Mutating an antibody Fv against monothiol glutaredoxin-4

The target is the glutaredoxin domain of monothiol glutaredoxin-4 from Schizosaccharomyces pombe. The site is a largely helical surface with an adjoining strand and loops.

Target sequence: NERLSTLTNAHNVMLFLKGTPSEPACGFSRKLVGLLREQNVQYGFFNILADDSVRQGLKVFSDWPTFPQLYIKGEFVGGLDIVSEMIENGELQEMLPN

Starting antibody Fv: VH: QVQLQESGPGLVKPSETLSLTCTVSGFKINKARWHWVRQAPGKGLEWLGVIRRNGKTKYNTPFTSRLTISVDTSKNQFSLKLSSVTAADTAVYYCARQHPLMLGHWGQGTLVTVSS VL: EIVLTQSPDFQSVTPKEKVTITCRASQSRKLLIHWYQQKPDQSPKLLIKHTSIRDSGIPSRFSGSGSGTDFTLTINSLEAEDAATYYCQQIKKKIMTFGQGTKLEIK

Predicted complex (target, then binder):
Amino acid sequence: NERLSTLTNAHNVMLFLKGTPSEPACGFSRKLVGLLREQNVQYGFFNILADDSVRQGLKVFSDWPTFPQLYIKGEFVGGLDIVSEMIENGELQEMLPN
Amino acid sequence: QVQLQESGPGLVKPSETLSLTCTVSGFKINKARWHWVRQAPGKGLEWLGVIRRNGKTKYNTPFTSRLTISVDTSKNQFSLKLSSVTAADTAVYYCARQHPLMLGHWGQGTLVTVSS
Amino acid sequence: EIVLTQSPDFQSVTPKEKVTITCRASQSRKLLIHWYQQKPDQSPKLLIKHTSIRDSGIPSRFSGSGSGTDFTLTINSLEAEDAATYYCQQIKKKIMTFGQGTKLEIK
């Protein structure tokens, strides 16, 4: 948990995805990367395919079984569906750091 | 831990203004969206409105002409004013903090009776 | 505005039974449904968020599922303490709506 807390707090906005933002490895990761680009969100990232212990640990840490996972100020926000809805309701921009 | 507590008069006369305050502790009021929800005796939950971080509000359509939600950052409070009340406005009134897409923290509720 | 219609309005149930409550949305959109439990004289308490995720501390007998317009809350082995009124909720375009509620009582 200490390592996961460090990773999730590595940037004010952290994205955990399959692949990288330039080369997403799954459709859900690609769509979330696209949404963040459209919102001009600055974020750090971690490719969970590169480290299975992080991948499995984050499922327990967030109580969320799938990726991508977005964290803001170290707090789990959601995956694609939740973030999409938050954008539609204007909630994502309100959570972003200034 | 975050706590919300409603306060205000429990009895309001018809045609007057219902005024309630929600006091927030354990969280800065300018860092979330805040809601009022009410429940008439024996009835379901009825959403009244929300105030956002920037002070802008959104009200449920039937209440747009009568409802005002405001915030006092210095007291860490937000409030509800509902004008021209009738017996139909008798309800338990809840304040709540918005979490992503839902209401994760609720006050205990306060009954307001509209009666002569 | 999206109207949420719950079914049934009321159900008398036996402990240990499986109970299913439905929430139907008036529009076929991608929705996230949240479920609340309210016991008499208490505030609503969040049970299930984002359609299928139990809130912290919620017993595993509660589960949520659904997509499109049809969503369910399931209690897999009812306990006496689960007698309460249950509400579904969604938010779109900053407008929040609740279902009309489903009251469960113990037989």
């Amino acid at each position: 948990n200490e390592r996961l807390s460090t990773l999730t707090n590595a940037h004010n906005v952290m994205l955990f995805l399959k692949g990288t933002p330039s080369e997403p490895a799954c459709g859900f990761s690609r769509k979330l990367v696209g949404l963040l680009r459209e919102q001009n969100v600055q974020y750090g990232f971690f490719n969970i395919l590169a480290d299975d212990s992080v991948r499995q640990g984050l499922k327990v840490f967030s109580d969320w079984p799938t990726f991508p996972q977005l964290y803001i100020k170290g707090e789990f926000v959601g995956g694609l569906d939740i973030v999409s809805e938050m954008i539609e309701n204007g909630e994502l921009q309100e959570m972003l750091p200034n | 831990q975050v706590q919300l507590q409603e306060s205000g008069p429990g009895l309001v006369k018809p045609s007057e203004t219902l005024s309630l305050t929600c006091t927030v502790s354990g969280f800065k009021i300018n860092k979330a969206r805040w809601h009022w929800v009410r429940q008439a005796p024996g009835k379901g939950l009825e959403w009244l409105g929300v105030i956002r971080r920037n002070g802008k509000t959104k009200y449920n359509t039937p209440f747009t002409s009568r409802l005002t939600i405001s915030v006092d950052t210095s007291k860490n409070q937000f409030s509800l004013k509902l004008s021209s009340v009738t017996a139909a406005d008798t309800a338990v009134y809840y304040c709540a903090r918005q979490h992503p897409l839902m209401l994760g923290h609720w006050g205990q509720g306060t009954l307001v009776t509209v009666s002569s | 505005e999206i109207v949420l219609t719950q079914s049934p309005d009321f159900q008398s149930v036996t402990p240990k039974e499986k109970v299913t409550i439905t929430c139907r949305a008036s529009q076929s959109r991608k929705l996230l449904i949240h479920w609340y439990q309210q016991k008499p004289d208490q505030s609503p308490k969040l049970l299930i968020k984002h359609t299928s995720i139990r809130d912290s501390g919620i017993p595993s007998r509660f589960s949520g599922s659904g997509s499109g317009t049809d969503f369910t809350l399931t209690i897999n082995s009812l306990e006496a303490e689960d007698a309460a009124t249950y509400y579904c909720q969604q938010i779109k375009k900053k407008i929040m709506t609740f279902g009309q509620g489903t009251k469960l009582e113990i037989k």

Residues are numbered sequentially along each chain, not by an antibody scheme. All structures and binding effects described here are computed, and none has been measured. The starting Fv cannot be placed on the target with confidence. Each mutant is compared with the parent sequence, the best design up to that point.

Q: What does heavy H99Y do in CDR-H3?

A: Predicted affinity is higher, and the mutation joins the parent sequence. The Fv now has a plausible pose, but heavy Tyr99 only grazes target Glu91, so its contacts do not explain the gain.

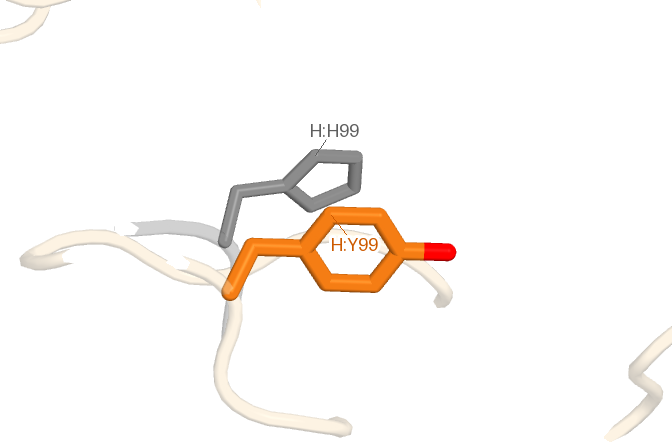
Heavy H99Y, with the old side chain gray and the new one orange; target residues, blue in close-ups, are too distant to appear here. Throughout, dashed lines are the polar contacts of just the one model drawn; some don't hold up in repeat predictions, and the text doesn't count them.

Q: What happens with light K30R in CDR-L1?

A: Predicted affinity is about the same, so lysine stays. It only brushes target Glu85, while arginine forms salt bridges with Glu85 and Glu88. Light Leu32 stops resting against Glu85, which may offset those new pairs.

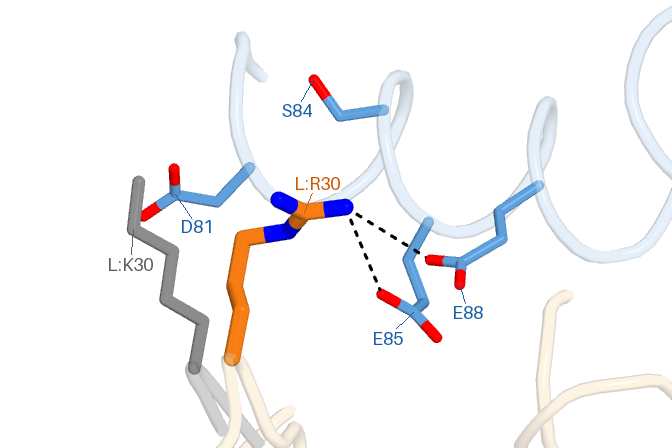
Light K30R with target Asp81, Ser84, Glu85 and Glu88.

Q: How does heavy P100I in CDR-H3 fare?

A: It is computed to be strongly favorable and is carried forward. Proline lies against target Met86 and Met95. Isoleucine keeps both, reaches Val77 and adds a backbone hydrogen bond to Glu91. It probably fills this hydrophobic patch better while supplying the backbone NH that proline lacks. Target Asn89 also changes hydrogen-bond partners, from the backbones of light Lys93 and Lys94 to heavy Arg33 and Gln98.

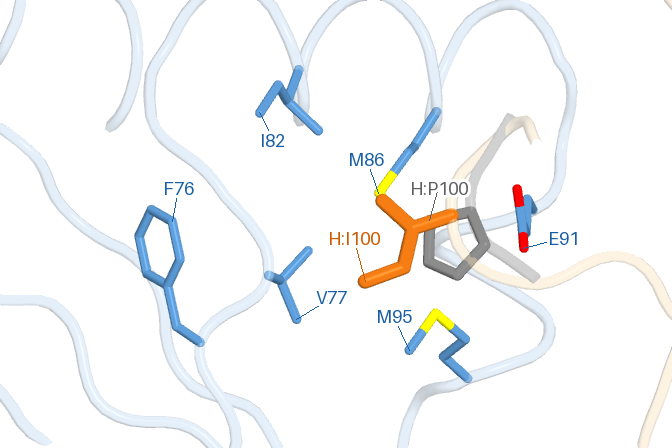
Heavy P100I with target Val77, Met86, Glu91 and Met95.

Q: What about heavy Q98K, in the same loop?

A: Predicted affinity is lower, and glutamine is kept. It hydrogen-bonds to target Asn89 and Glu91, whereas lysine makes only a salt bridge with Glu91. Heavy Arg33 also turns to Glu91, giving up its hydrogen bonds to Asn89 and Gly90. The original network seems worth more than the added charge pairs.

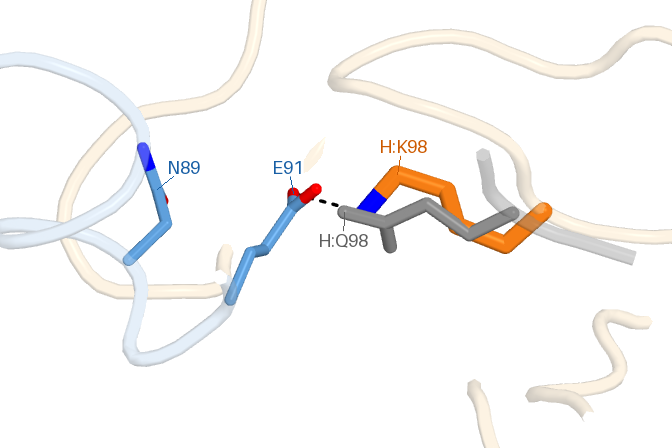
Heavy Q98K beside target Asn89 and Glu91.

Q: What is the effect of heavy R53Y in CDR-H2?

A: The mutation is computed to be unfavorable and is dropped. Arginine lies along target Glu94 and hydrogen-bonds to its backbone, while tyrosine finds no lasting contact. New hydrogen bonds from heavy Lys31 to the target's C-terminal end apparently do not compensate.

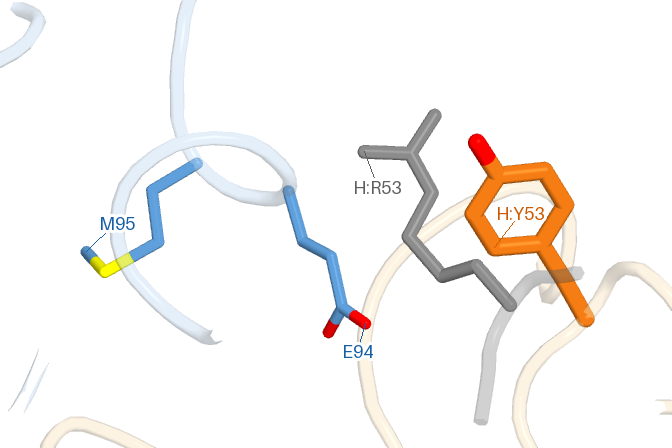
Heavy R53Y with target Glu94 and Met95.

Q: And heavy R53H?

A: This mutant also has lower predicted affinity than the parent sequence. Histidine likewise loses target Glu94, suggesting that neither ring can replace the long, flexible reach of arginine, which stays.

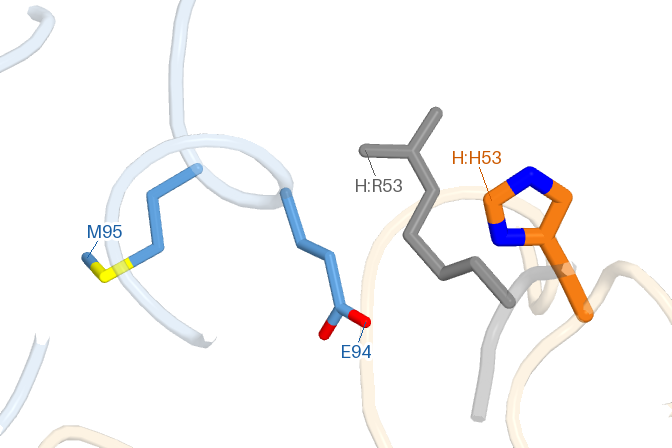
Heavy R53H with target Glu94 and Met95.

Q: What does light K92Y do in CDR-L3?

A: It is computed to be roughly neutral and is not adopted. Lysine's salt bridges with target Glu85 and Glu88 give way to a faint tyrosine contact with Glu88. Light Arg29 and Lys93 pick up salt bridges to these glutamates, probably covering the loss.

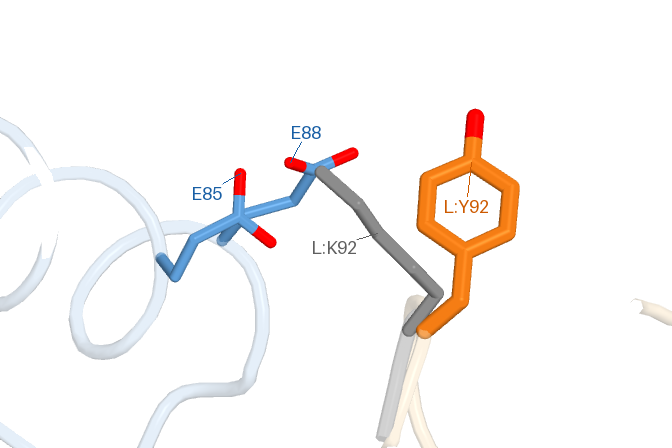
Light K92Y near target Glu85 and Glu88.

Q: How does light L32Y in CDR-L1 compare?

A: Predicted affinity is lower, so leucine remains. It sits against target Ile82 and Glu85. Tyrosine keeps Ile82, adds Trp64 and hydrogen-bonds to Asp81, but heavy Arg33 and Gln98 lose hydrogen bonds to target Asn89. The larger ring may shift the Fv at the heavy chain's expense.

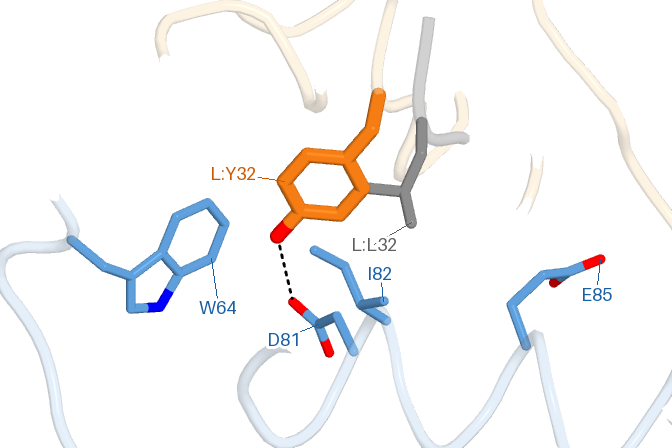
Light L32Y with target Trp64, Asp81, Ile82 and Glu85.

Q: What happens with heavy I100D?

A: Predicted affinity is much lower, and the mutant, which has no reliable pose, is discarded. Isoleucine covers target Val77, Met86 and Met95. Burying a carboxylate there, next to acidic Glu91, would likely be costly.

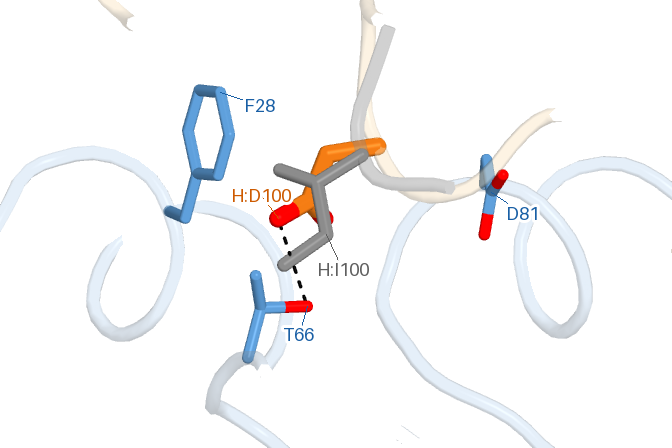
Heavy I100D, with the old binder laid onto the new pose, and target Phe28, Thr66 and Asp81.

Q: What about heavy L101V, next along CDR-H3?

A: It is computed to be strongly unfavorable, and leucine stays. Leucine nestles against target Glu85, Met86 and Asn89, with a backbone hydrogen bond to Glu91. With valine the Fv cannot be placed confidently. A shorter, beta-branched side chain may fail to reach the helix or may distort the loop.

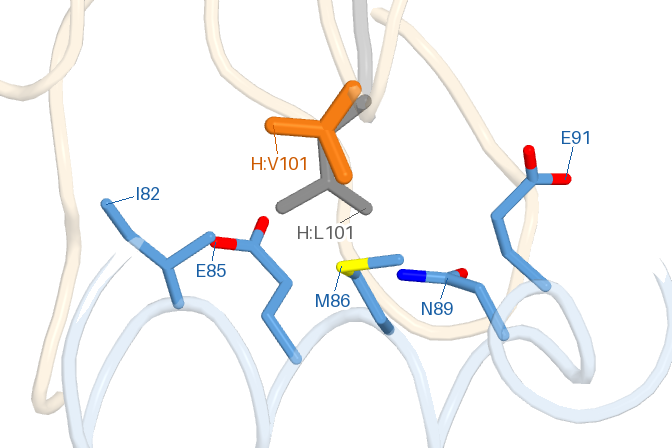
Heavy L101V with target Glu85, Met86, Asn89 and Glu91.

Q: How does heavy R52N in CDR-H2 fare?

A: Predicted affinity hardly changes, and the parent sequence stands. Arginine's salt bridge with target Glu94 becomes a glancing asparagine contact, so that bridge appears dispensable.

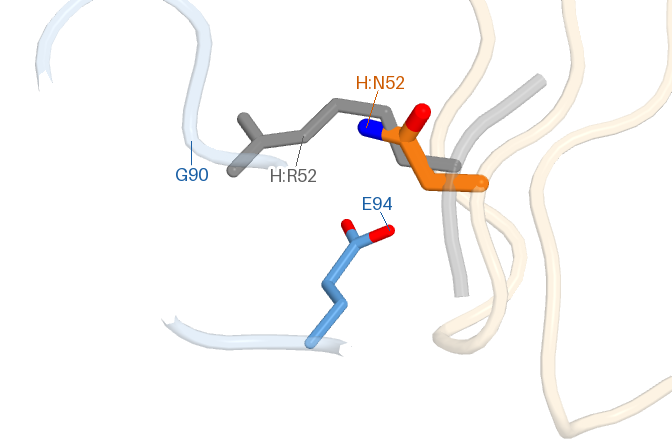
Heavy R52N near target Gly90 and Glu94.

Q: What does heavy I100A do?

A: Predicted affinity is far lower, so isoleucine is retained. Alanine keeps the backbone hydrogen bond to target Glu91 and still touches Met86, but loses Val77 and Met95. The backbone bond seems insufficient without a side chain that fills the patch.

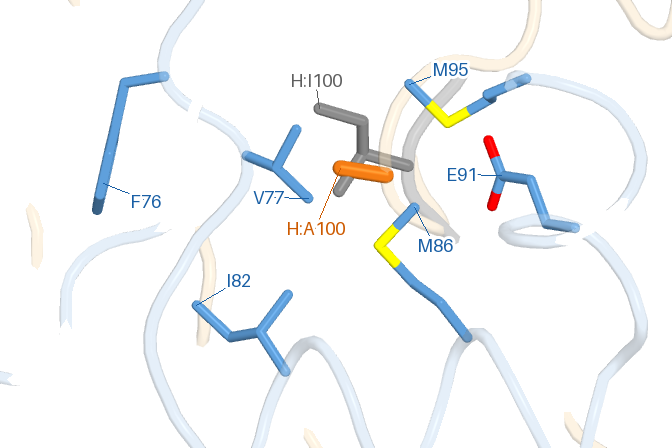
Heavy I100A with target Val77, Met86, Glu91 and Met95.

Q: And heavy I100R?

A: This mutation is computed to be unfavorable and is set aside. Arginine contacts target Val77 and Met86 and hydrogen-bonds to the Phe76 backbone, but loses Met95 and the bond to Glu91. Heavy Gln98 loses its hydrogen bonds too. Arginine's aliphatic stem may partly mimic isoleucine, which would explain a smaller penalty than with alanine or aspartate.

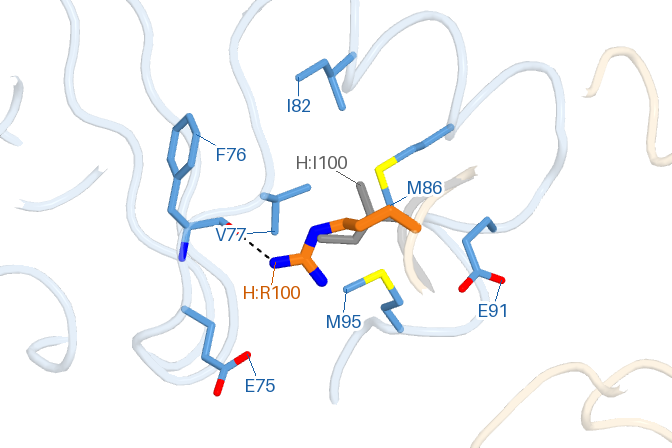
Heavy I100R with target Phe76, Val77, Met86, Glu91 and Met95.

Q: What is the effect of heavy Y99K?

A: Predicted affinity is essentially level, and tyrosine stays. In the current parent sequence it hydrogen-bonds to target Glu75, and lysine substitutes a salt bridge. Either seems an adequate partner for this acid.

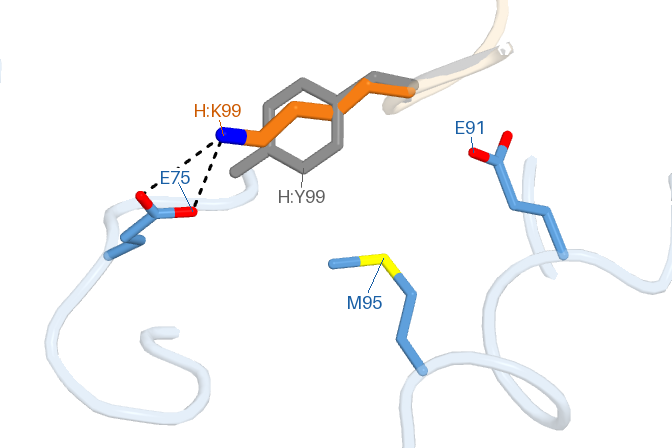
Heavy Y99K with target Glu75, Glu91 and Met95.

Q: What happens with light I91H in CDR-L3?

A: It is computed to be highly unfavorable and is dropped. Isoleucine only skims target Glu85 and Asn89, yet histidine leaves no trustworthy pose. Those contacts do not explain the loss; perhaps isoleucine supports the neighboring loops.

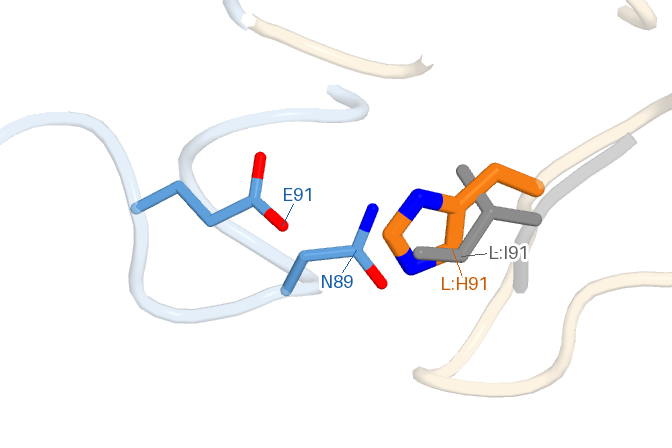
Light I91H near target Asn89 and Glu91.

Q: How does light K30N compare?

A: The mutant is computed to be about neutral, leaving the parent sequence unchanged. Lysine's faint contacts with target Asp81 and Glu85 vanish with asparagine, so they probably contribute little.

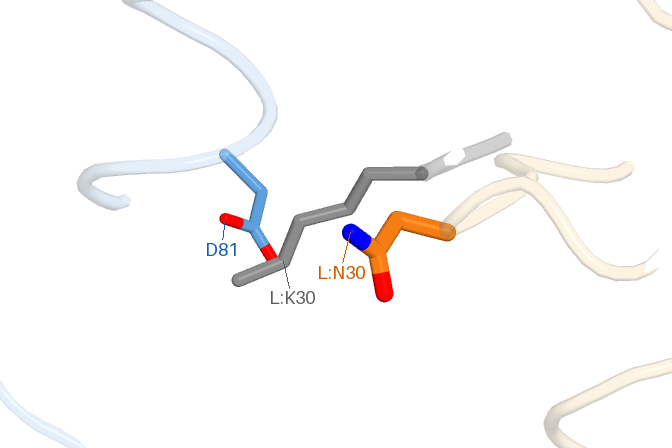
Light K30N beside target Asp81.

Q: What does light L31R do in CDR-L1?

A: Predicted affinity is higher, and the mutation is kept. Leucine has no persistent target contact, whereas arginine lies against target Trp64, whose aromatic ring can suit a long, cationic side chain. Light Arg29 also gains a salt bridge with target Glu85 as light Lys92 loses its bridges, so the benefit may partly reflect a wider adjustment.

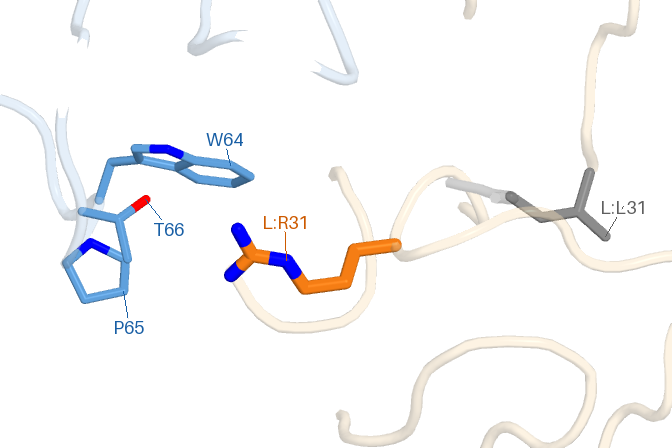
Light L31R, with the old binder laid onto the new pose, and target Trp64, Pro65 and Thr66.

The best design combines heavy H99Y, heavy P100I and light L31R. Its predicted affinity is far higher than that of the starting Fv, although the modelled interface is only moderately confident.

Final design: VH: QVQLQESGPGLVKPSETLSLTCTVSGFKINKARWHWVRQAPGKGLEWLGVIRRNGKTKYNTPFTSRLTISVDTSKNQFSLKLSSVTAADTAVYYCARQYILMLGHWGQGTLVTVSS VL: EIVLTQSPDFQSVTPKEKVTITCRASQSRKRLIHWYQQKPDQSPKLLIKHTSIRDSGIPSRFSGSGSGTDFTLTINSLEAEDAATYYCQQIKKKIMTFGQGTKLEIK

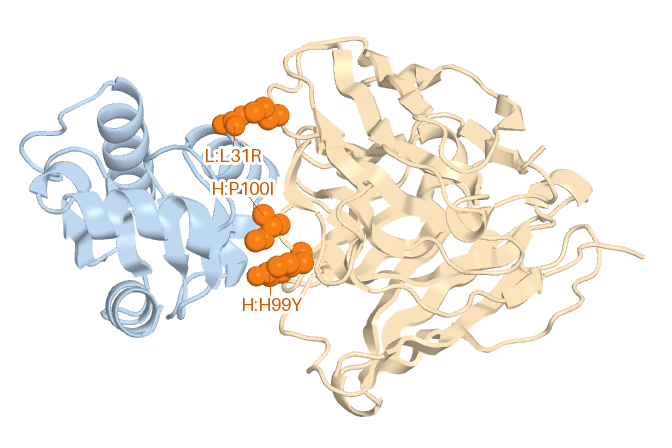
The final complex, with the target pale blue, the binder pale orange and side chains that differ from the start as orange spheres.

The predictions favor a hydrophobic CDR-H3 tip surrounded by hydrogen bonds. Heavy Ile100 covers target Val77, Met86 and Met95, heavy Leu101 lies against the helix at Met86, and both backbones bond to Glu91. Around them, the preferred side chains are long and polar: heavy Gln98 and Arg33 for target Asn89, and heavy Arg53 for the Glu94 backbone. Heavy position 99 accepts tyrosine or lysine opposite target Glu75. On the light chain, the predictions favor arginine at 31 against target Trp64, leucine at 32 and isoleucine at 91.

They disfavor a small or charged residue at heavy 100, valine at heavy 101, lysine at heavy 98, and the aromatic replacements tried at heavy 53, light 32 and light 91. Although the site is acidic, adding a salt bridge does not reliably raise predicted affinity. Filling the hydrophobic patch while preserving the hydrogen bonds around it appears to matter more.